Engineer: The target is a DUF86 domain-containing protein from the Bacteroidota/Chlorobiota group.

Target sequence: MLERLFKLETNIGELEKFQQKYQIDDLKNDLQVQWILRYGLFESIQIVIDISCHLAAKYNLGNAQTYSDCISLLKKEKYLSGEISERLLGMIGLRNILIHEYVAVDIGMLFGLLNHLDDFRQFASEIKDVV

Starting minibinder: NKKKELKRKRKKIKKYIKKMVALKRQITGDPEELAKFKRSLEQQGEVALDMSMHEINAYFNFQIRILETMVEQANQ

Computed backbone of the complex, before any changes:
Amino acid sequence: MLERLFKLETNIGELEKFQQKYQIDDLKNDLQVQWILRYGLFESIQIVIDISCHLAAKYNLGNAQTYSDCISLLKKEKYLSGEISERLLGMIGLRNILIHEYVAVDIGMLFGLLNHLDDFRQFASEIKDVV
Amino acid sequence: NKKKELKRKRKKIKKYIKKMVALKRQITGDPEELAKFKRSLEQQGEVALDMSMHEINAYFNFQIRILETMVEQANQ
Repeated sequence: MLERLFKLETNIGELEKFQQKYQIDDLKNDLQVQWILRYGLFESIQIVIDISCHLAAKYNLGNAQTYSDCISLLKKEKYLSGEISERLLGMIGLRNILIHEYVAVDIGMLFGLLNHLDDFRQFASEIKDVV
Repeated sequence: NKKKELKRKRKKIKKYIKKMVALKRQITGDPEELAKFKRSLEQQGEVALDMSMHEINAYFNFQIRILETMVEQANQ
């Protein structure tokens, strides 16, 4: 599980480099740049889900039937703050849309998410001692 | 003029925020629209089928938060 935290940190660093290198107009005209952003965000959100569901199972916190249940159980048992738990629930919703090729995703919304990469760091900070 | 470009960008984002708020209200206030929204997520996989009203609100609030930060940056 520490390997997944390391990968998350690496991904966030790469997304910060992406933010420094590209502007929103670069995304509108370059499908390959959009793929990089989509994959980087999708993988980072998936890592959060994987860690959360692992911890819920590891500590026997309850029956998780959805990815969002994993977050809610960690919040209930005080492994996650209420504020970060709410933000992560929103991210899971966005991740579900990202994997829909038939549902339009506003690339500007994905680019705007780069202003909130600290949410991933806050998640990692809150759970690092129990992984 | 960078100031004029930022004003245009801010207007576009504010318009999108209004659309997102309206869509949230429509989906959370109408059982038929809620069912349509859930079915659109369902086509991707079963995980989205069980979104509670809380999770749906969190999803929209998260996106609105992203857009609001972009507006704040355009006001700088």

Analyst: Every structure and binding outcome here is a computed prediction, not an assay result.

Engineer: The first step pairs Q43F with E55Y. In the binder's second helix, Q43 grazes the target's H100. In its third, E55 hydrogen-bonds to the target's S68 and lies near the like-charged D69. How do the changes affect binding?

Analyst: Predicted binding suffers greatly, so the starting design remains the incumbent. No reliable pose emerges. Losing the bond to S68 may matter, but either change could be responsible.

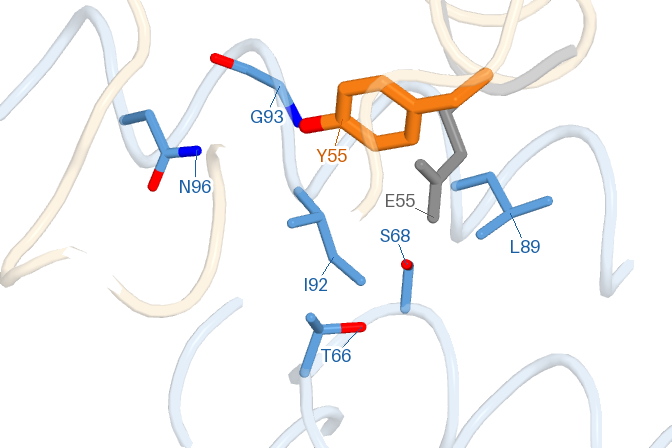
E55Y near the target's S68, L89 and N96, with the old side chain gray, the new one orange and target residues blue. Throughout, dashed lines are the polar contacts of just the one model drawn; the text counts only contacts that most of the models share.

Engineer: Next are F62Q and L67R, both in helix 3. F62 rests against the target's R87, G90, M91 and L113, and L67 against its M109. Does this variant weaken or strengthen the association?

Analyst: It is predicted to weaken it, leaving the placement uncertain. Both changes put polar groups against largely nonpolar surface, a plausible cost that can't be divided between them.

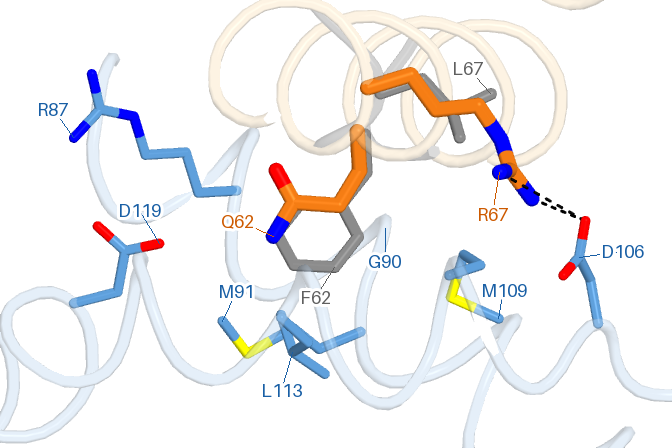
F62Q and L67R with the target's G90, M91, M109 and L113.

Engineer: Consider R65G. The binder's R65 lies against the target's R87, despite their like charges, hydrogen-bonds to H116 and forms a salt bridge with D119. Does the change raise, lower or preserve binding?

Analyst: It lowers predicted binding, and no dependable pose is found. Glycine gives up all the side-chain contacts and may also loosen helix 3.

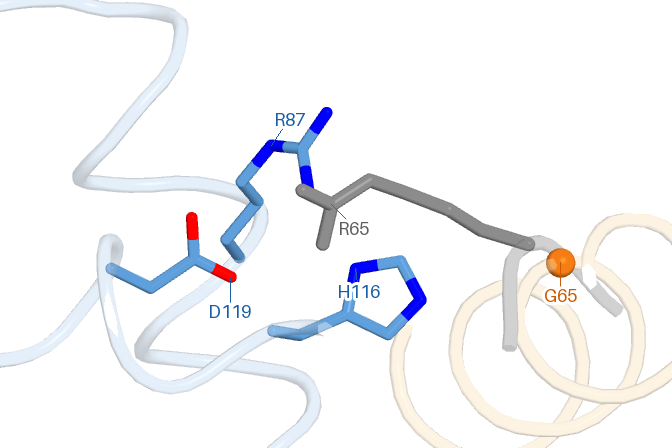
R65G beside the target's R87, H116 and D119.

Engineer: Characterise Y59V. This helix 3 tyrosine covers the target's G93, L94 and I97.

Analyst: Predicted binding improves, making this the incumbent. Valine keeps G93 and L94 but loses I97. The nonpolar patch may prefer a side chain without a hydroxyl. Two like-charge pairings also disappear, binder E5 with target D25 and binder E55 with target D69, which could help.

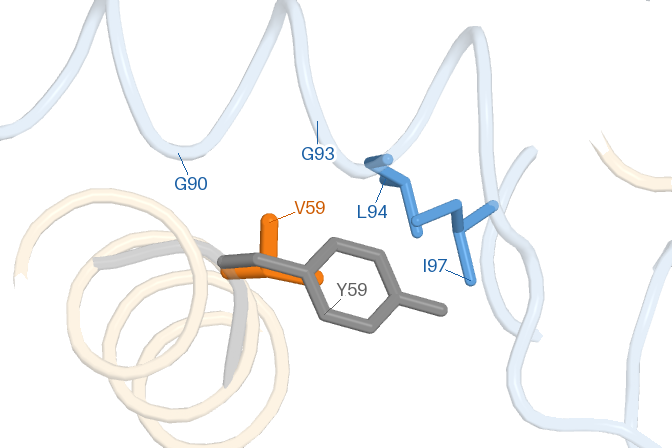
Y59V facing the target's G93, L94 and I97.

Engineer: The neighbouring A58 touches the target's L89. Does A58K weaken or strengthen the association?

Analyst: It weakens it sharply in the prediction, with no trustworthy pose, so the incumbent stays. A charged side chain may be poorly suited to lying against leucine.

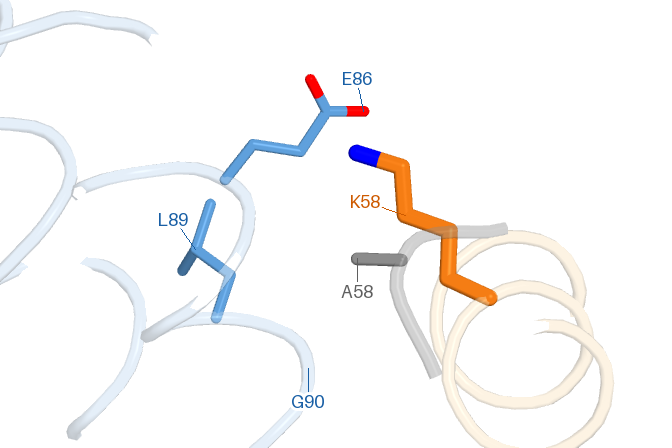
A58K near the target's E86, L89 and G90.

Engineer: Consider M20Y with Q44D. M20, in helix 1, has no lasting target contact. Q44, in helix 2, hydrogen-bonds to the target's H100 and touches E101. Where does binding go?

Analyst: Down, as modelled. Neither new residue holds a contact with the target. Aspartate is shorter and could be repelled by E101, though the tyrosine may contribute too.

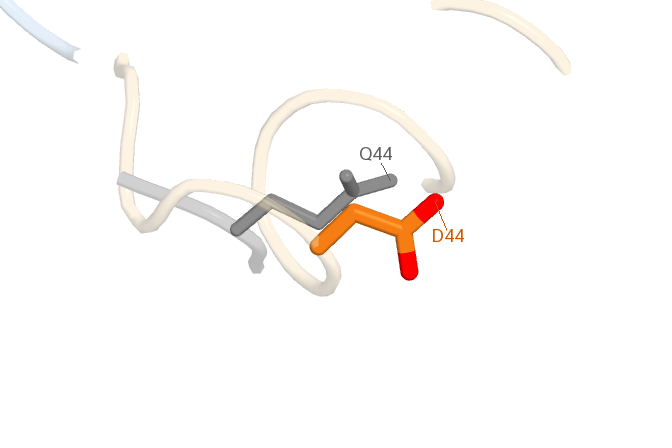
Q44D, with the old binder laid onto the new pose and no target residue close enough to draw.

Engineer: What is the effect of F62W? The binder's phenylalanine now contacts the target's R87, G90, M91, L94 and L113.

Analyst: Predicted binding suffers badly, and the binder finds no convincing placement. Glycine at target position 90 probably leaves a hollow that accommodates a phenyl ring but not the larger indole.

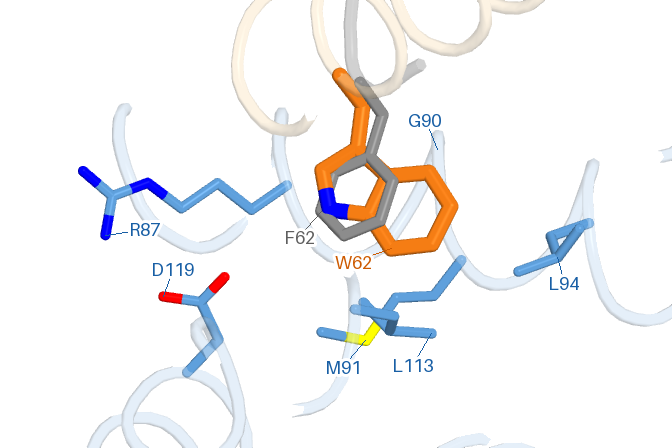
F62W among the target's R87, G90, M91, L94 and L113.

Engineer: Q63, in helix 3, sits against the target's L94 and M109. Does Q63L weaken or strengthen the association?

Analyst: It weakens the computed association, and we keep the incumbent. Leucine touches the same two residues and would seem to suit them, so the contacts don't explain the loss.

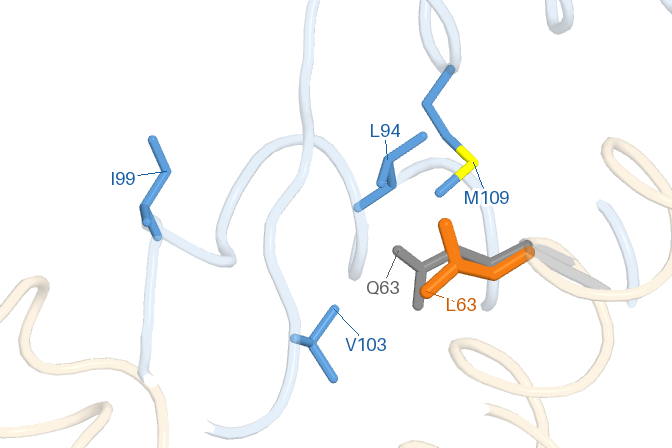
Q63L with the target's L94, V103 and M109.

Engineer: Consider A58H, again replacing the alanine against the target's L89. Does it raise, lower or preserve binding?

Analyst: It lowers predicted binding steeply, without a reliable pose. Like lysine, histidine brings polar nitrogen toward the leucine, which may be the difficulty.

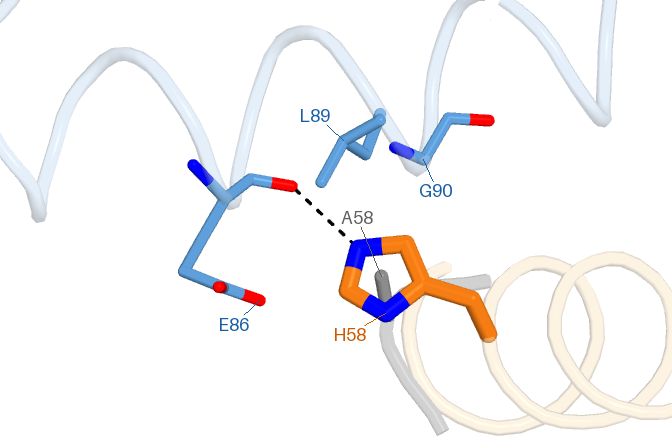
A58H near the target's E86, L89 and G90.

Engineer: Characterise K24F. This helix 1 lysine makes no persistent contact with the target.

Analyst: Predicted binding improves greatly, and this becomes the incumbent. The pose shifts and F24 meets the target's D106. Binder F37 now rests on the target's D106 and M109, while binder E33 forms a salt bridge with target K28. Phenylalanine is no natural partner for aspartate, so the gain probably comes from the wider reseating.

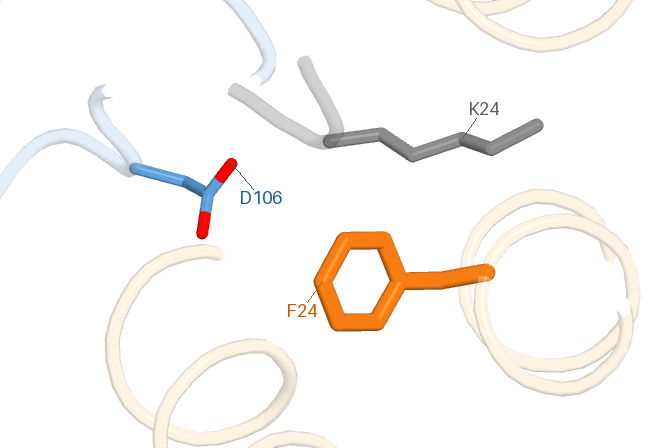
K24F near the target's D106, with the old binder laid onto the new pose.

Engineer: Now Q44I with A48R, both in helix 2. In this pose Q44 leans on the target's I97, which A48 only brushes. Is the association weaker or stronger?

Analyst: Weaker, by prediction. Both new residues touch the target's I97, and I44 adds V103. However, binder Q43 loses its hydrogen bond to the backbone of target A104, and binder M51 leaves target G93 and I97. Those losses may outweigh the additions, though neither change can be singled out.

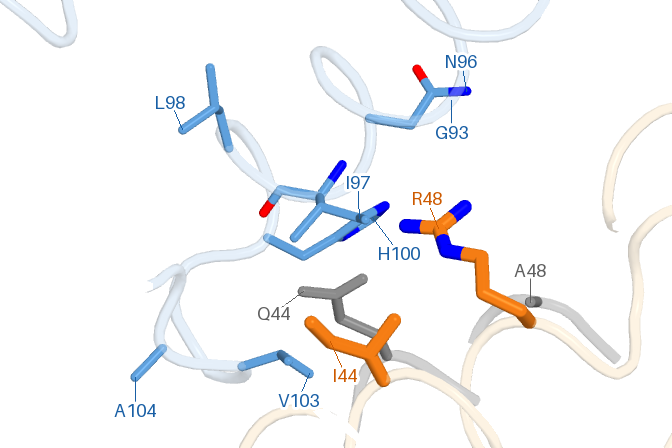
Q44I and A48R near the target's I97, V103 and A104.

Engineer: Consider Q44Y alone, from that same contact with the target's I97. What happens to binding?

Analyst: It is expected to fall. Tyrosine reaches the target's L94, I97 and V105, but binder F24 parts from target D106, and binder V47 from target Y102. The rigid ring may nudge helix 2 out of its preferred position.

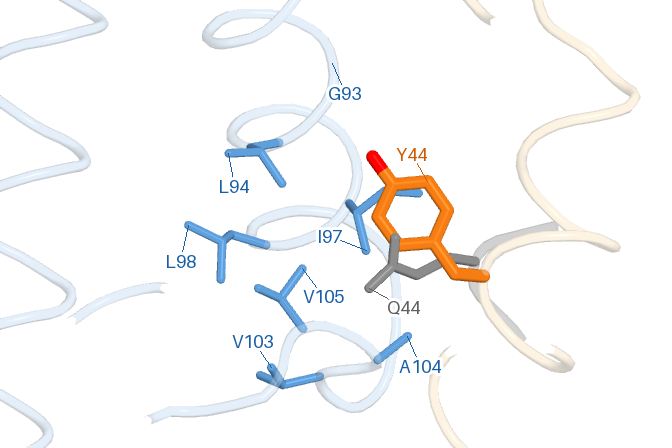
Q44Y among the target's L94, I97 and V105.

Engineer: And how does Q44M, replacing that glutamine on the target's I97, affect binding?

Analyst: Predicted binding is essentially unaltered, so Q44 stays. Methionine contacts the target's I97, A104 and V105, while binder Q43 loses its bond to A104. A flexible, unbranched chain resembling glutamine may be easier to accommodate here.

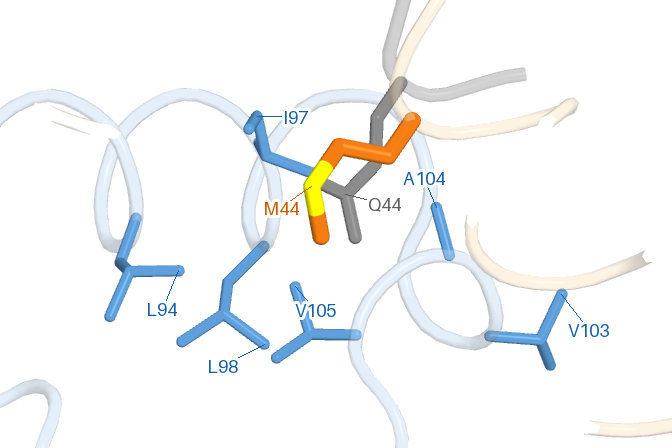
Q44M with the target's I97, A104 and V105.

Engineer: The binder's R65 still engages the target's R87, H116 and D119. Does R65Y weaken or strengthen the association?

Analyst: Neither, in the prediction, and the incumbent stands. Tyrosine lies against the target's R87 and H116 and hydrogen-bonds to R87, giving up the salt bridge but also the repulsion. Taken with the glycine result, this suggests that a substantial side chain matters more than its charge.

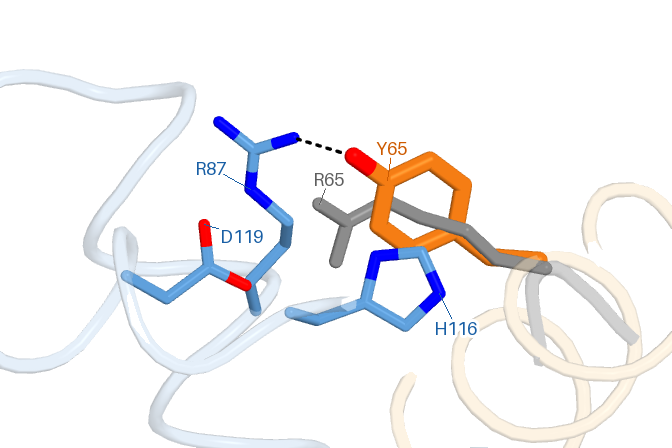
R65Y beside the target's R87, H116 and D119.

Engineer: Consider I66V. This helix 3 isoleucine contacts the target's M109, G112 and L113. Does it raise, lower or preserve binding?

Analyst: It roughly preserves computed binding, and I66 is retained. Valine keeps all three contacts and also touches the target's H116, so a slightly smaller nonpolar side chain appears sufficient.

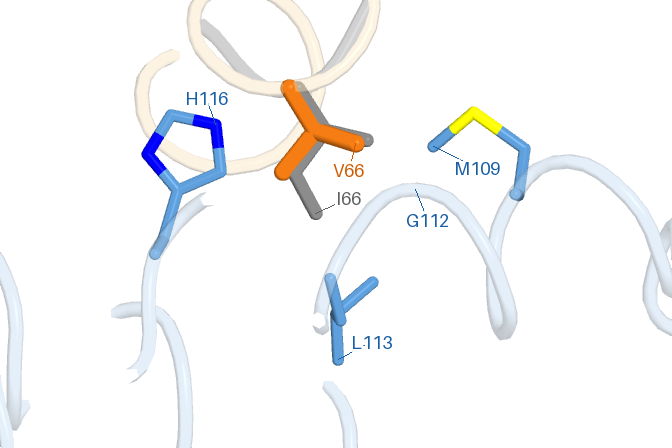
I66V against the target's M109, G112, L113 and H116.

Engineer: Characterise V47R. In helix 2, V47 touches the target's I97, H100 and Y102.

Analyst: Predicted binding is about the same, so the valine remains. Arginine keeps the target's H100 and forms a salt bridge with E101, but leaves I97 and Y102. The new charge pair may simply offset the lost packing.

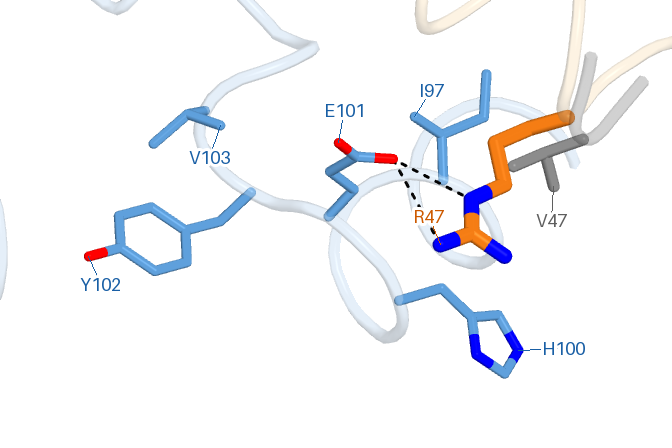
V47R near the target's I97, H100, E101 and Y102.

Engineer: Next comes V59F with Q63L. In the current pose, binder V59 touches the target's G93, L94 and I97, and binder Q63 its L94 and M109. Do they weaken or strengthen the association?

Analyst: They strengthen it in the model, and both enter the incumbent. F59 covers the same three residues, while L63 keeps only M109. Binder Q44 gains a hydrogen bond to the target's A104 backbone as binder S40 loses one, and F24 leaves target D106. A ring without a hydroxyl may fill the patch better. Q63L alone was unfavourable, but that preceded the pose shift, so neither change can take the credit.

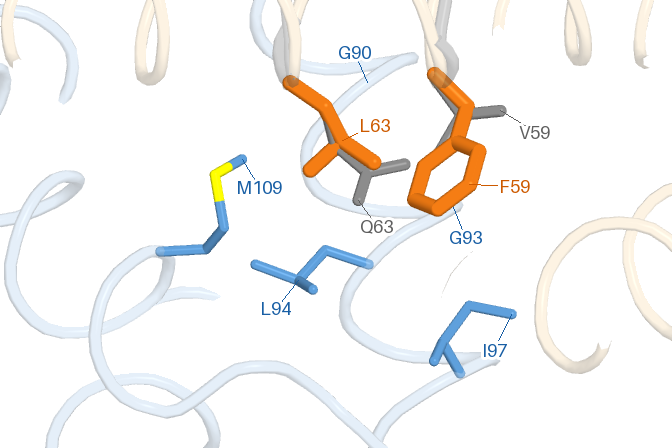
V59F and Q63L with the target's G93, L94, I97 and M109.

Engineer: Consider A58Y, where the alanine still rests on the target's L89. Does it raise, lower or preserve binding?

Analyst: It approximately preserves predicted binding, and the incumbent holds. Tyrosine contacts the target's E86 and L89, while binder H54 loses both, including its hydrogen bond to E86. That looks like an even trade. Size alone may therefore not explain the lysine and histidine results, although those came in an earlier pose.

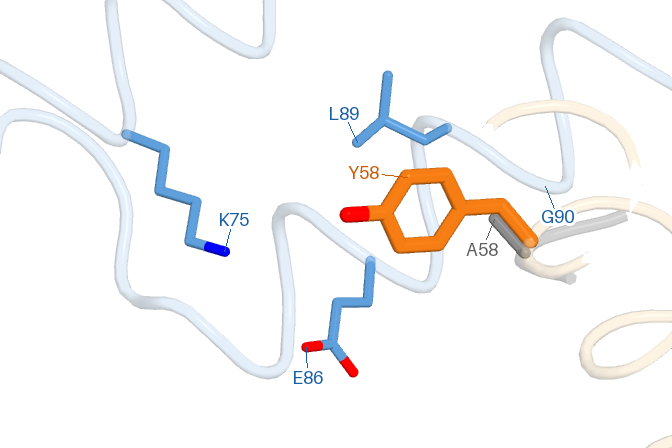
A58Y near the target's E86, L89 and G90.

Engineer: Which design comes out best overall?

Analyst: The one carrying K24F, Y59F and Q63L relative to the start, with position 59 passing through valine. Its predicted binding is far better, and its interface is modelled with confidence.

Final sequence: NKKKELKRKRKKIKKYIKKMVALFRQITGDPEELAKFKRSLEQQGEVALDMSMHEINAFFNFLIRILETMVEQANQ

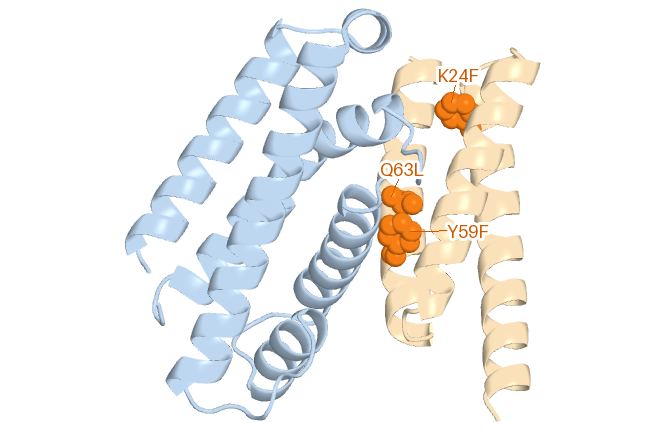
The final complex, with the target pale blue, the binder pale orange and side chains that differ from the start as orange spheres.

Engineer: What does this target want from a binder?

Analyst: The predictions favor a nonpolar face on helix 3. Binder F59 covers the target's G93, L94 and I97, and binder F62 its G90, M91, L94 and L113. Binder L63, I66, L67 and M70 gather around target M109, with valine also acceptable at 66.

Polar contacts flank that core: binder H54 to target E86, E55 to target S68, and Q73 to target N115. Binder position 65 suits arginine or tyrosine against the target's R87 and H116.

Helix 2 meets the target's loop, with binder Q43 and Q44 bonding to the A104 backbone. Methionine is tolerated at 44 and arginine at 47. Phenylalanine at 24 is favored, apparently for a pose that brings binder F37 onto target M109, though its own contact doesn't last.

The predictions argue against tryptophan at 62, glycine at 65, tyrosine at 44, and lysine or histidine at 58, where alanine suffices. Polar replacements at 62 and 67 also look risky, though they appear only as a pair.